Client: The site on this target, a thioesterase superfamily protein from Syntrophothermus, is mostly strands and loops, with greasy side chains set among acids and bases. A binder has to cover the grease without burying charges unpartnered, and I have a 72-residue minibinder to work from.

The target is: MQYEETENRGLEERLFSLVMDRCNRVRGLNTFGLKMTYLGNGTAGLKMVVGTEFSNAHGRTHGGLVAAALDTAIGVAVWTLGYDVVTLEMNLNYIAPVEVGDVVTCDGWVIHKGKTVVVGEGEMRDGNGKLMAKSRMTFYRVGELAGEDY

The starting binder is: SDEDEGKYRVVVEVYPPDDPDDPEAEPTVNVRIYKRVNGNWELVAPVNVFGAQDADIAAMVRQGIEEAIAQV

In silico complex, binder last:
């Protein structure tokens, strides 16, 4: 198997492989131009190149794309716990406009690791480190991540 | 350039478990290091440390800071 360039930042190798396999099965990652850059223990990073097909009427990026990138970064950070989850709530602050052609990064991390409820946060920044958006998400744990018979 | 250019900001957040009915809820420490670059606080990397219910929080914080510094 040819490995991705995603950095493993201290996640157990079996779990790292499981999370990466799940990410590779999500067709939306390729459609939105998202590439995972690292996985850690309750953390994840990604990079996004904003394609021209995602512009709004004013030439700016649709807010839904920003939300999708943050949802992915935070959600994958939760998968590194070995949890399968569903989203209960997402709060998102759009701080600065993201423009077509920008290369942005998102970082996600866990702030509450419960048996039933998991809460994560994330940030999106441009190539100069400028904060573009922030999010907090609440998840409900529905089981173990997909290497199991469910 | 601004006065903070090249400086670091370290954010340490400690999240104790809130639910006494969830014995698997783990104390969590999150450490983020930001560097001031061109007027912005660029995130270097977040680090989480999770512990047992009776874990030594100070030790978790030390571990988180050491791991985060290693990413700089």
């Amino acid at each position: 198997m040819q490995y991705e360039e995603t950095e493993n930042r201290g996640l157990e190798e079996r779990l790292f492989s499981l999370v990466m396999d799940r990410c590779n099965r999500v067709r939306g990652l390729n459609t939105f131009g998202l590439k995972m850059t690292y996985l850690g223990n309750g953390t994840a990073g990604l990079k996004m190149v904003v394609g021209t097909e995602f512009s709004n009427a004013h030439g700016r990026t649709h807010g839904g794309l920003v939300a999708a990138a943050l949802d992915t970064a935070i959600g994958v950070a939760v998968w590194t716990l070995g949890y399968d989850v569903v989203t209960l709530e997402m709060n998102l602050n759009y701080i600065a406009p993201v423009e077509v052609g920008d290369v942005v990064t998102c970082d996600g991390w866990v702030i509450h690791k419960g048996k039933t409820v998991v809460v994560g946060e994330g940030e999106m920044r441009d190539g100069n480190g400028k904060l573009m958006a922030k999010s907090r998400m609440t998840f409900y744990r529905v089981g173990e991540l997909a290497g199991e018979d469910y | 350039s601004d006065e903070d250019e090249g400086k670091y900001r370290v954010v340490v957040e400690v999240y104790p478990p809130d639910d006494p009915d969830d014995p698997e809820a783990e104390p969590t420490v999150n450490v983020r290091i930001y560097k001031r670059v061109n007027g912005n606080w660029e995130l270097v990397a977040p680090v989480n440390v999770f512990g047992a219910q009776d874990a030594d929080i100070a030790a978790m914080v030390r571990q988180g800071i050491e791991e985060a510094i290693a990413q700089v």

Consultant: All the structures and binding outcomes here are computational estimates, and none has been measured. Each variant is compared with the parent sequence, meaning the best design so far. Every swap is in the binder.

Client: Would you expect Y15V to loosen the binder's hold on the target?

Consultant: Yes, the predicted hold loosens sharply. Y15, on the binder's first strand, rests against target I111, and with valine there the model cannot place the binder reliably. Valine is hydrophobic too, so the lost reach or flat ring face may be what matters.

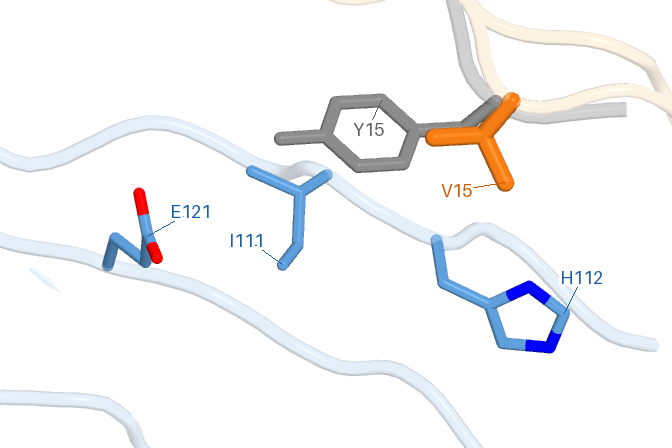
Y15V is shown with the old side chain in gray, the new one in orange, and target I111, H112 and E121 in blue. In every panel, a dashed line is a polar contact in that particular model; the text follows the consensus of the predictions, so the two can differ.

Client: Is binding preserved in the T28I variant?

Consultant: Preserved and improved, by prediction. On the second strand, threonine only grazes target V110, I111 and K113, whereas isoleucine nestles against V110, I111 and H112. It keeps the branched shape that suits a strand while trading a hydroxyl for more hydrocarbon, which probably suits this greasy patch. T28I joins the parent sequence.

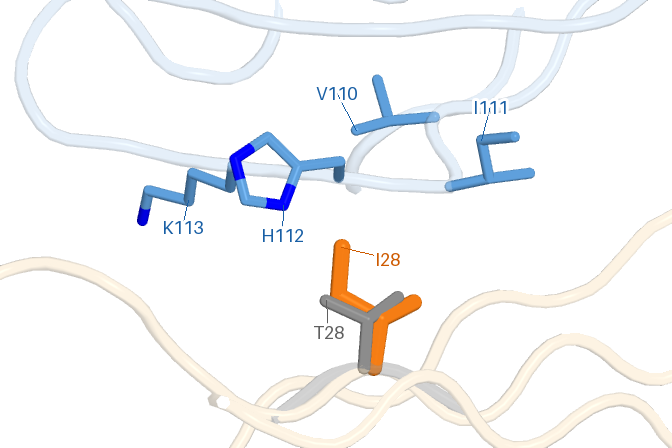
T28I is shown with target V110, I111, H112 and K113.

Client: Would you expect Y34A to destabilise the complex?

Consultant: Yes, the modelled complex is destabilised. Y34, on the second strand, hydrogen-bonds to target E123 and lies against both E123 and R125. Alanine keeps no lasting contact. Binder L43 now meets R125, but that apparently cannot replace a ring and its hydroxyl.

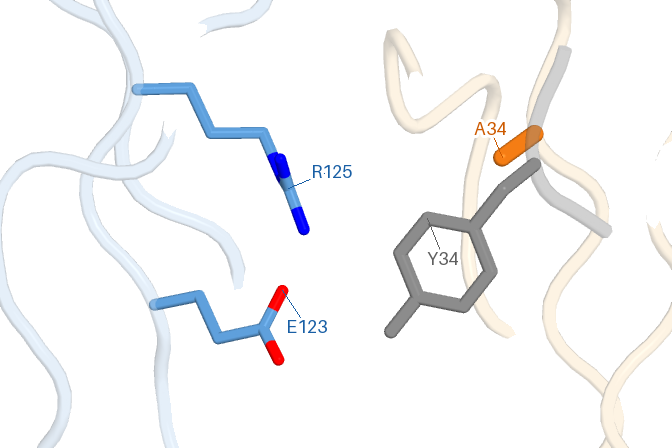
Y34A is shown with target E123 and R125.

Client: Should the Y15R variant be considered a downgrade from the parent sequence?

Consultant: Yes, a large predicted downgrade. The tyrosine's contact with target I111 gives way to a complex with no dependable arrangement. Arginine has the length that valine lacks, so reach alone seems insufficient. Both results fit a need for a broad, uncharged ring here.

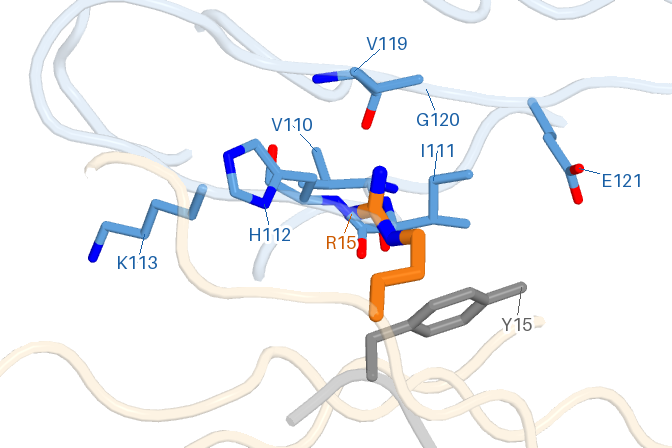
Y15R, laid onto the earlier design's pose, is shown with target residues including I111, H112, K113 and E121.

Client: Would P46T loosen the hold?

Consultant: No, the predicted hold is about the same. P46, on the third strand, sits against target Y38, while threonine just brushes R9, Y38, T43 and W109. Proline is evidently replaceable, but these light touches bring no clear gain, so the parent sequence stays.

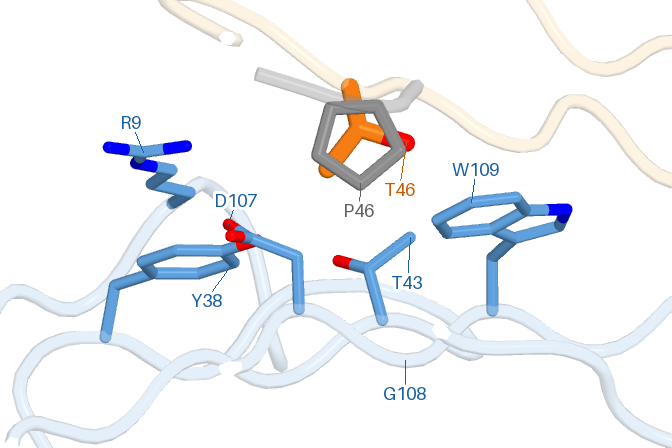
P46T is shown with target R9, Y38, T43, D107, G108 and W109.

Client: Does binding survive intact in the E13Q variant?

Consultant: No, predicted binding is reduced. E13, on the first strand, lies near target E121, and glutamine removes that pairing of like charges while keeping only a faint contact. Relieving a repulsion would ordinarily help, so the contacts do not explain this result.

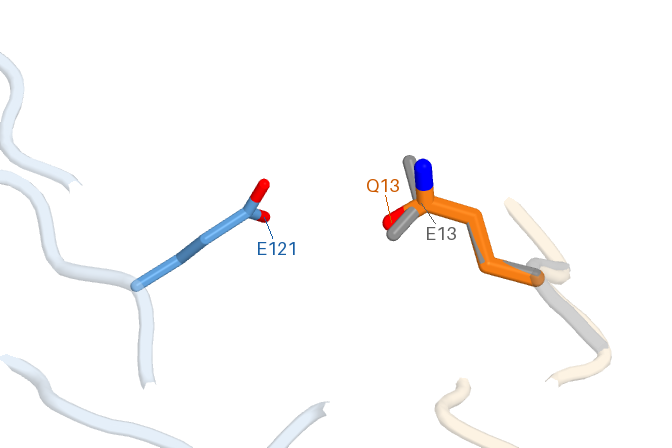
E13Q is shown with target E121.

Client: Would V37Y destabilise the complex?

Consultant: No, computed stability stays about the same. At this second-strand position, valine and tyrosine both merely skim target N128. The larger ring seems to find nothing more to cover, and the swap is not kept.

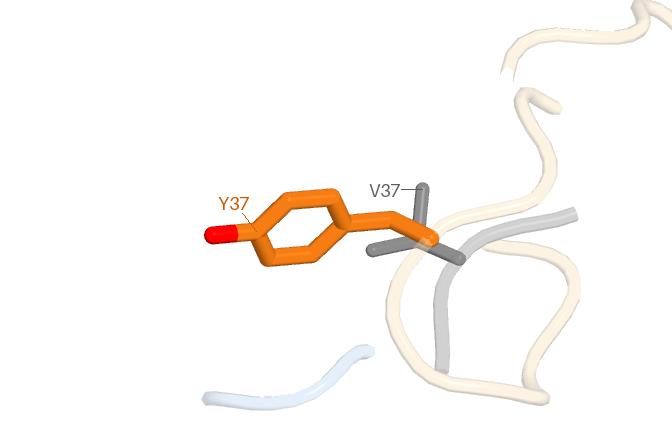
V37Y is shown with no target residue close enough to be drawn.

Client: Is the L43V variant a step down from the parent sequence?

Consultant: Yes, a predicted step down. On the third strand, leucine rests on target D107. Valine keeps that contact and adds R125, but binder Y34 stops packing against target E123. The shorter side chain may disturb how its neighbour sits, so an added contact need not mean a better fit.

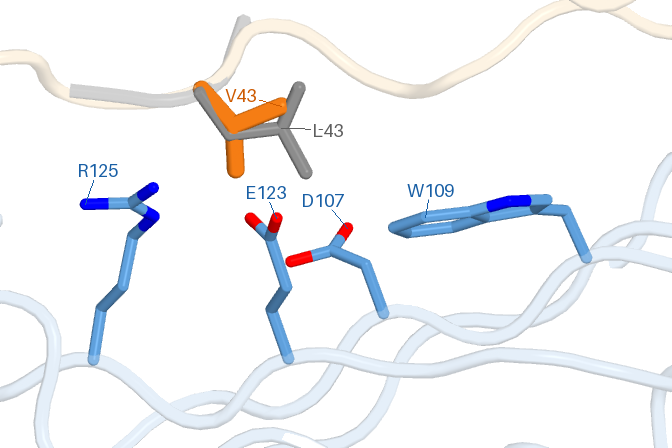
L43V is shown with target D107, W109, E123 and R125.

Client: Would you expect D22H and Y34Q together to loosen the hold?

Consultant: Yes, it is predicted to loosen. D22, in a loop, lies against target K115 and hydrogen-bonds to its backbone; histidine gives that up for contact with H112. Glutamine at 34 loses the hydrogen bond to target E123 and scarcely reaches R125, which binder L43 now meets. The Y34A result makes the lost tyrosine a plausible contributor, but the two swaps cannot be separated here.

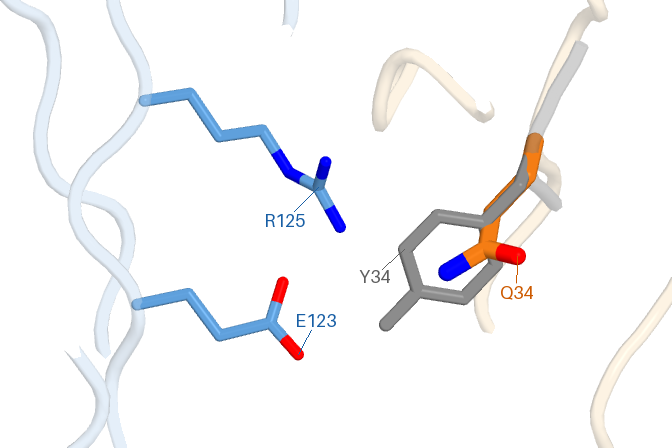
Y34Q is shown with target E123 and R125.

Client: Is binding preserved with A45P?

Consultant: Yes, essentially preserved in the prediction. Alanine on the third strand has no persistent partner, while proline settles against target R9 and Y38. Proline also removes a backbone NH and constrains the strand, which might offset the added contact. The parent sequence is unchanged.

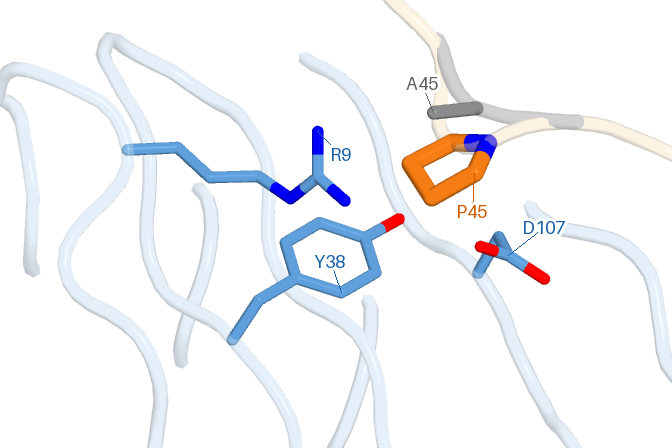
A45P is shown with target R9, Y38 and D107.

Client: Would N30K combined with E42Q destabilise the complex?

Consultant: Yes, the modelled complex is severely destabilised. In the parent sequence, N30 on the second strand lies on target W109, and E42 on the third meets G129. The variant yields no trustworthy docking. Together the swaps make the binder less negative and put a long side chain where a compact one sat, but neither can be singled out.

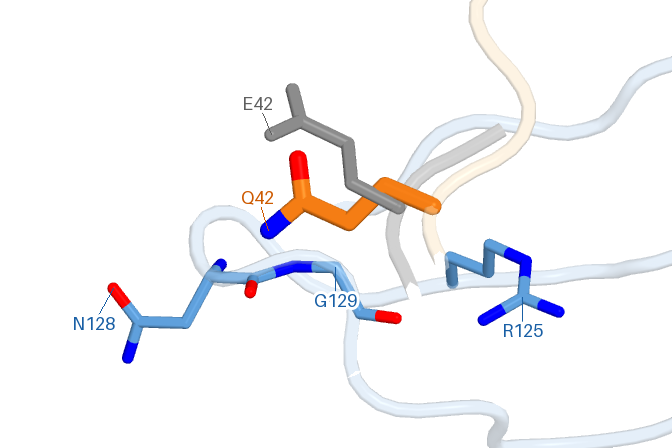
E42Q, laid onto the earlier design's pose, is shown with target R125, N128 and G129.

Client: Should we count the F50Q variant as a downgrade?

Consultant: Yes, a downgrade in predicted binding. F50, on the third strand, fits against target N41, G42, L81 and K113, and glutamine only grazes the same residues. A rigid, nonpolar ring probably fills this spot better than a flexible amide, since both leucine and the stem of lysine offer hydrocarbon to lean on.

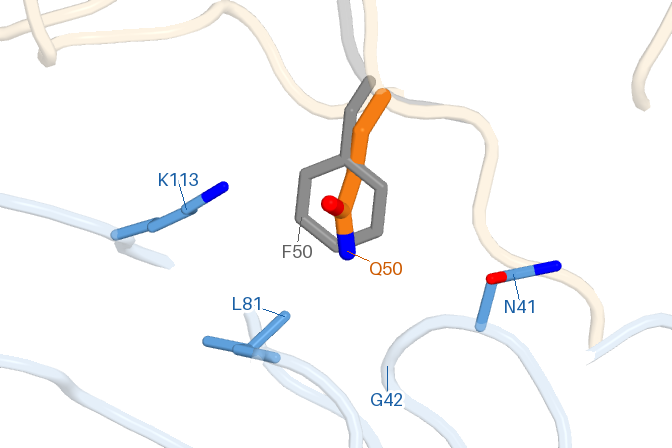
F50Q is shown with target N41, G42, L81 and K113.

Client: Does A45D loosen the binder's grip?

Consultant: Yes, the computed grip is weaker. Where alanine has no regular contact, aspartate meets target R9 and Y38 and forms a salt bridge with R9. It also comes close to target D107. Proline reaches R9 and Y38 without a penalty, so the likely cost is the charge, through repulsion from D107 or the shedding of bound water.

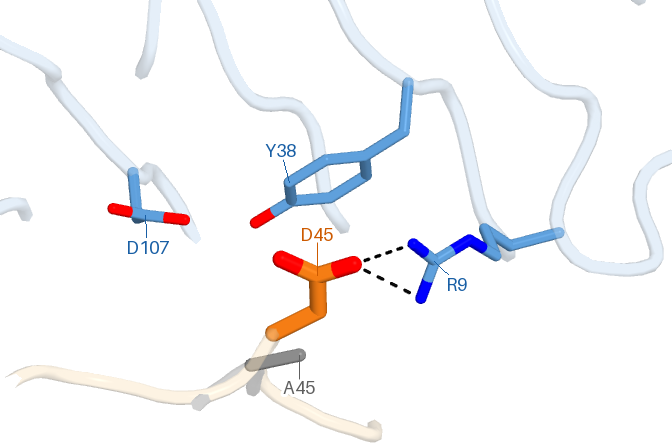
A45D is shown with target R9, Y38 and D107.

Client: Is binding preserved when N30K is paired with R32N?

Consultant: No, predicted binding falls steeply. N30 and R32, on the second strand, both lie against target W109, and without them the binder's placement becomes uncertain. N30K appears in two large losses, which makes it a suspect, but it never appears alone. Losing arginine's flat, charged group beside the tryptophan could matter too.

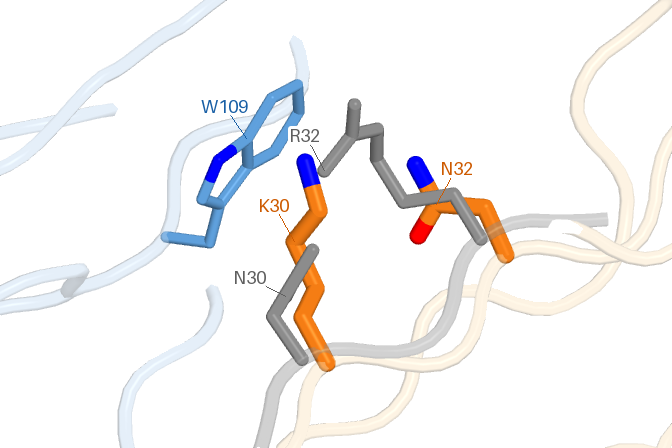
N30K and R32N are shown with target W109.

Client: Would you expect P46L to destabilise the complex?

Consultant: No, the modelled complex is stabilised. Proline's contact with target Y38 is exchanged for leucine packing against T43 and W109. Threonine only brushes those residues and gains nothing, so a longer nonpolar side chain seems to be what helps. P46L joins T28I in the parent sequence.

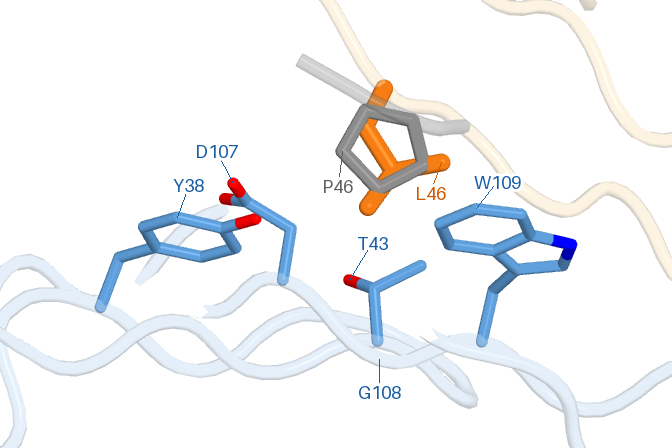
P46L is shown with target Y38, T43, D107, G108 and W109.

Client: Is the variant with W41D and V47W a downgrade?

Consultant: Yes, a large one by prediction. Both positions are on the third strand, and their own contacts hardly change: the backbone at 41 still hydrogen-bonds to target R125, and 47 still skims T43. Elsewhere, binder D22, E26 and E42 lose their packing on target K115, K113 and G129, respectively. The binder's own R9 also approaches target R125, a like charge. Such scattered changes suggest a shift in the binder's shape or seating, which cannot be assigned to either swap.

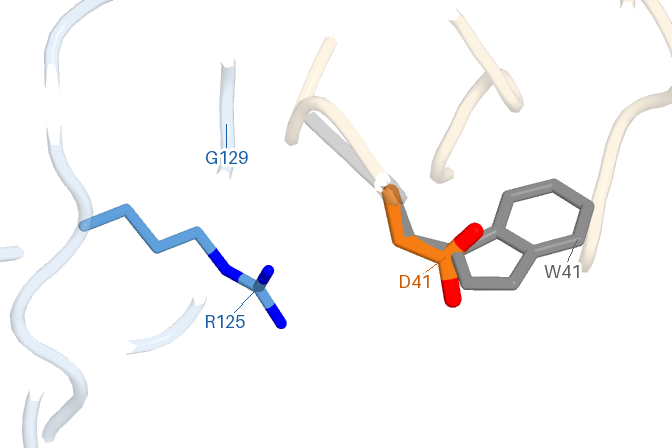
W41D is shown with target R125 and G129.

Client: Would P16L with P27N loosen the hold?

Consultant: No, the predicted hold tightens. Neither position, 16 in a loop or 27 on the second strand, has a sustained target contact before or after. However, the backbone of binder D21 gains a hydrogen bond to target K115, and binder N40 gains one to the backbone of target N128. Removing the prolines may let the chain settle differently, though the effect is indirect and neither swap is isolated. Both are carried forward.

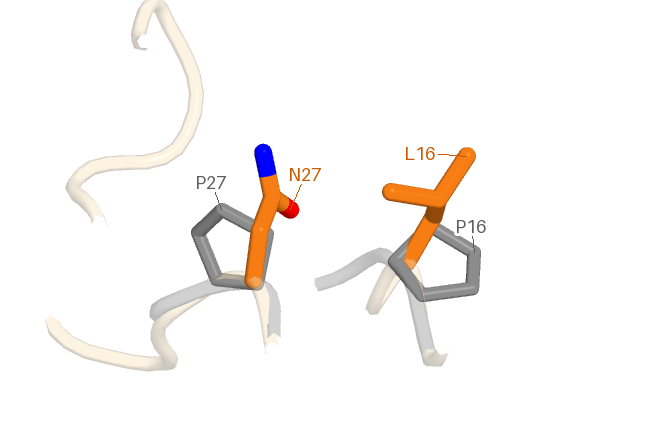
P16L and P27N are shown with no target residue close enough to be drawn.

Client: Which design comes out best overall?

Consultant: The one carrying P16L, P27N, T28I and P46L. Its predicted binding is far better than that of the starting binder, and its interface is modelled with confidence.

Its sequence is: SDEDEGKYRVVVEVYLPDDPDDPEAENIVNVRIYKRVNGNWELVALVNVFGAQDADIAAMVRQGIEEAIAQV

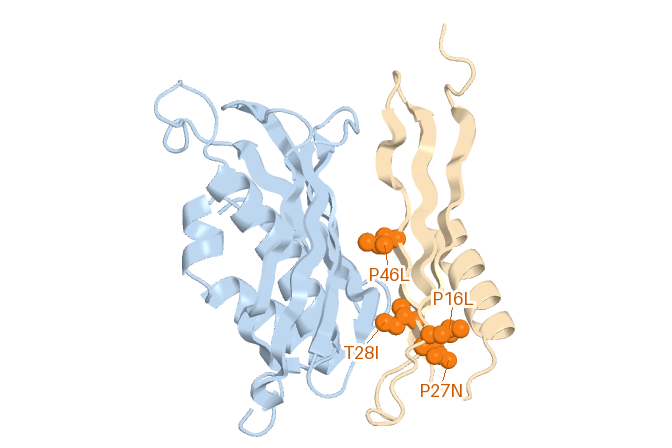
The whole final complex is shown with the target in pale blue, the binder in pale orange and the side chains that differ from the start as orange spheres.

Client: So what does this target want from a binder?

Consultant: The predictions favor hydrophobic cover for the target strand running from W109 to K113. That means tyrosine at binder position 15 against I111, isoleucine at 28 against V110 to H112, leucine at 46 against W109 and T43, and phenylalanine at 50 beside L81 and K113. On the charged flank, they favor tyrosine at 34 to meet target E123 and R125, with leucine at 43 beside D107.

Binder N30 and R32 on target W109 are prudent to keep, as are D22 and W41, although each is changed only as part of a pair. The hydrogen bonds from binder N48 to the target backbone and the salt bridge from binder E26 to target K113 also support the modelled interface, but go untested. Replacing the prolines at 16 and 27 together is favored, while the swap at 37 makes little difference.

The predictions argue against trading the aromatic rings at 15, 34 and 50 for small or flexible polar side chains, and against aspartate at 45, near target D107. They also discourage judging a charge by a single neighbour: adding a salt bridge at 45 and removing a like-charge pair at 13 both weaken predicted binding.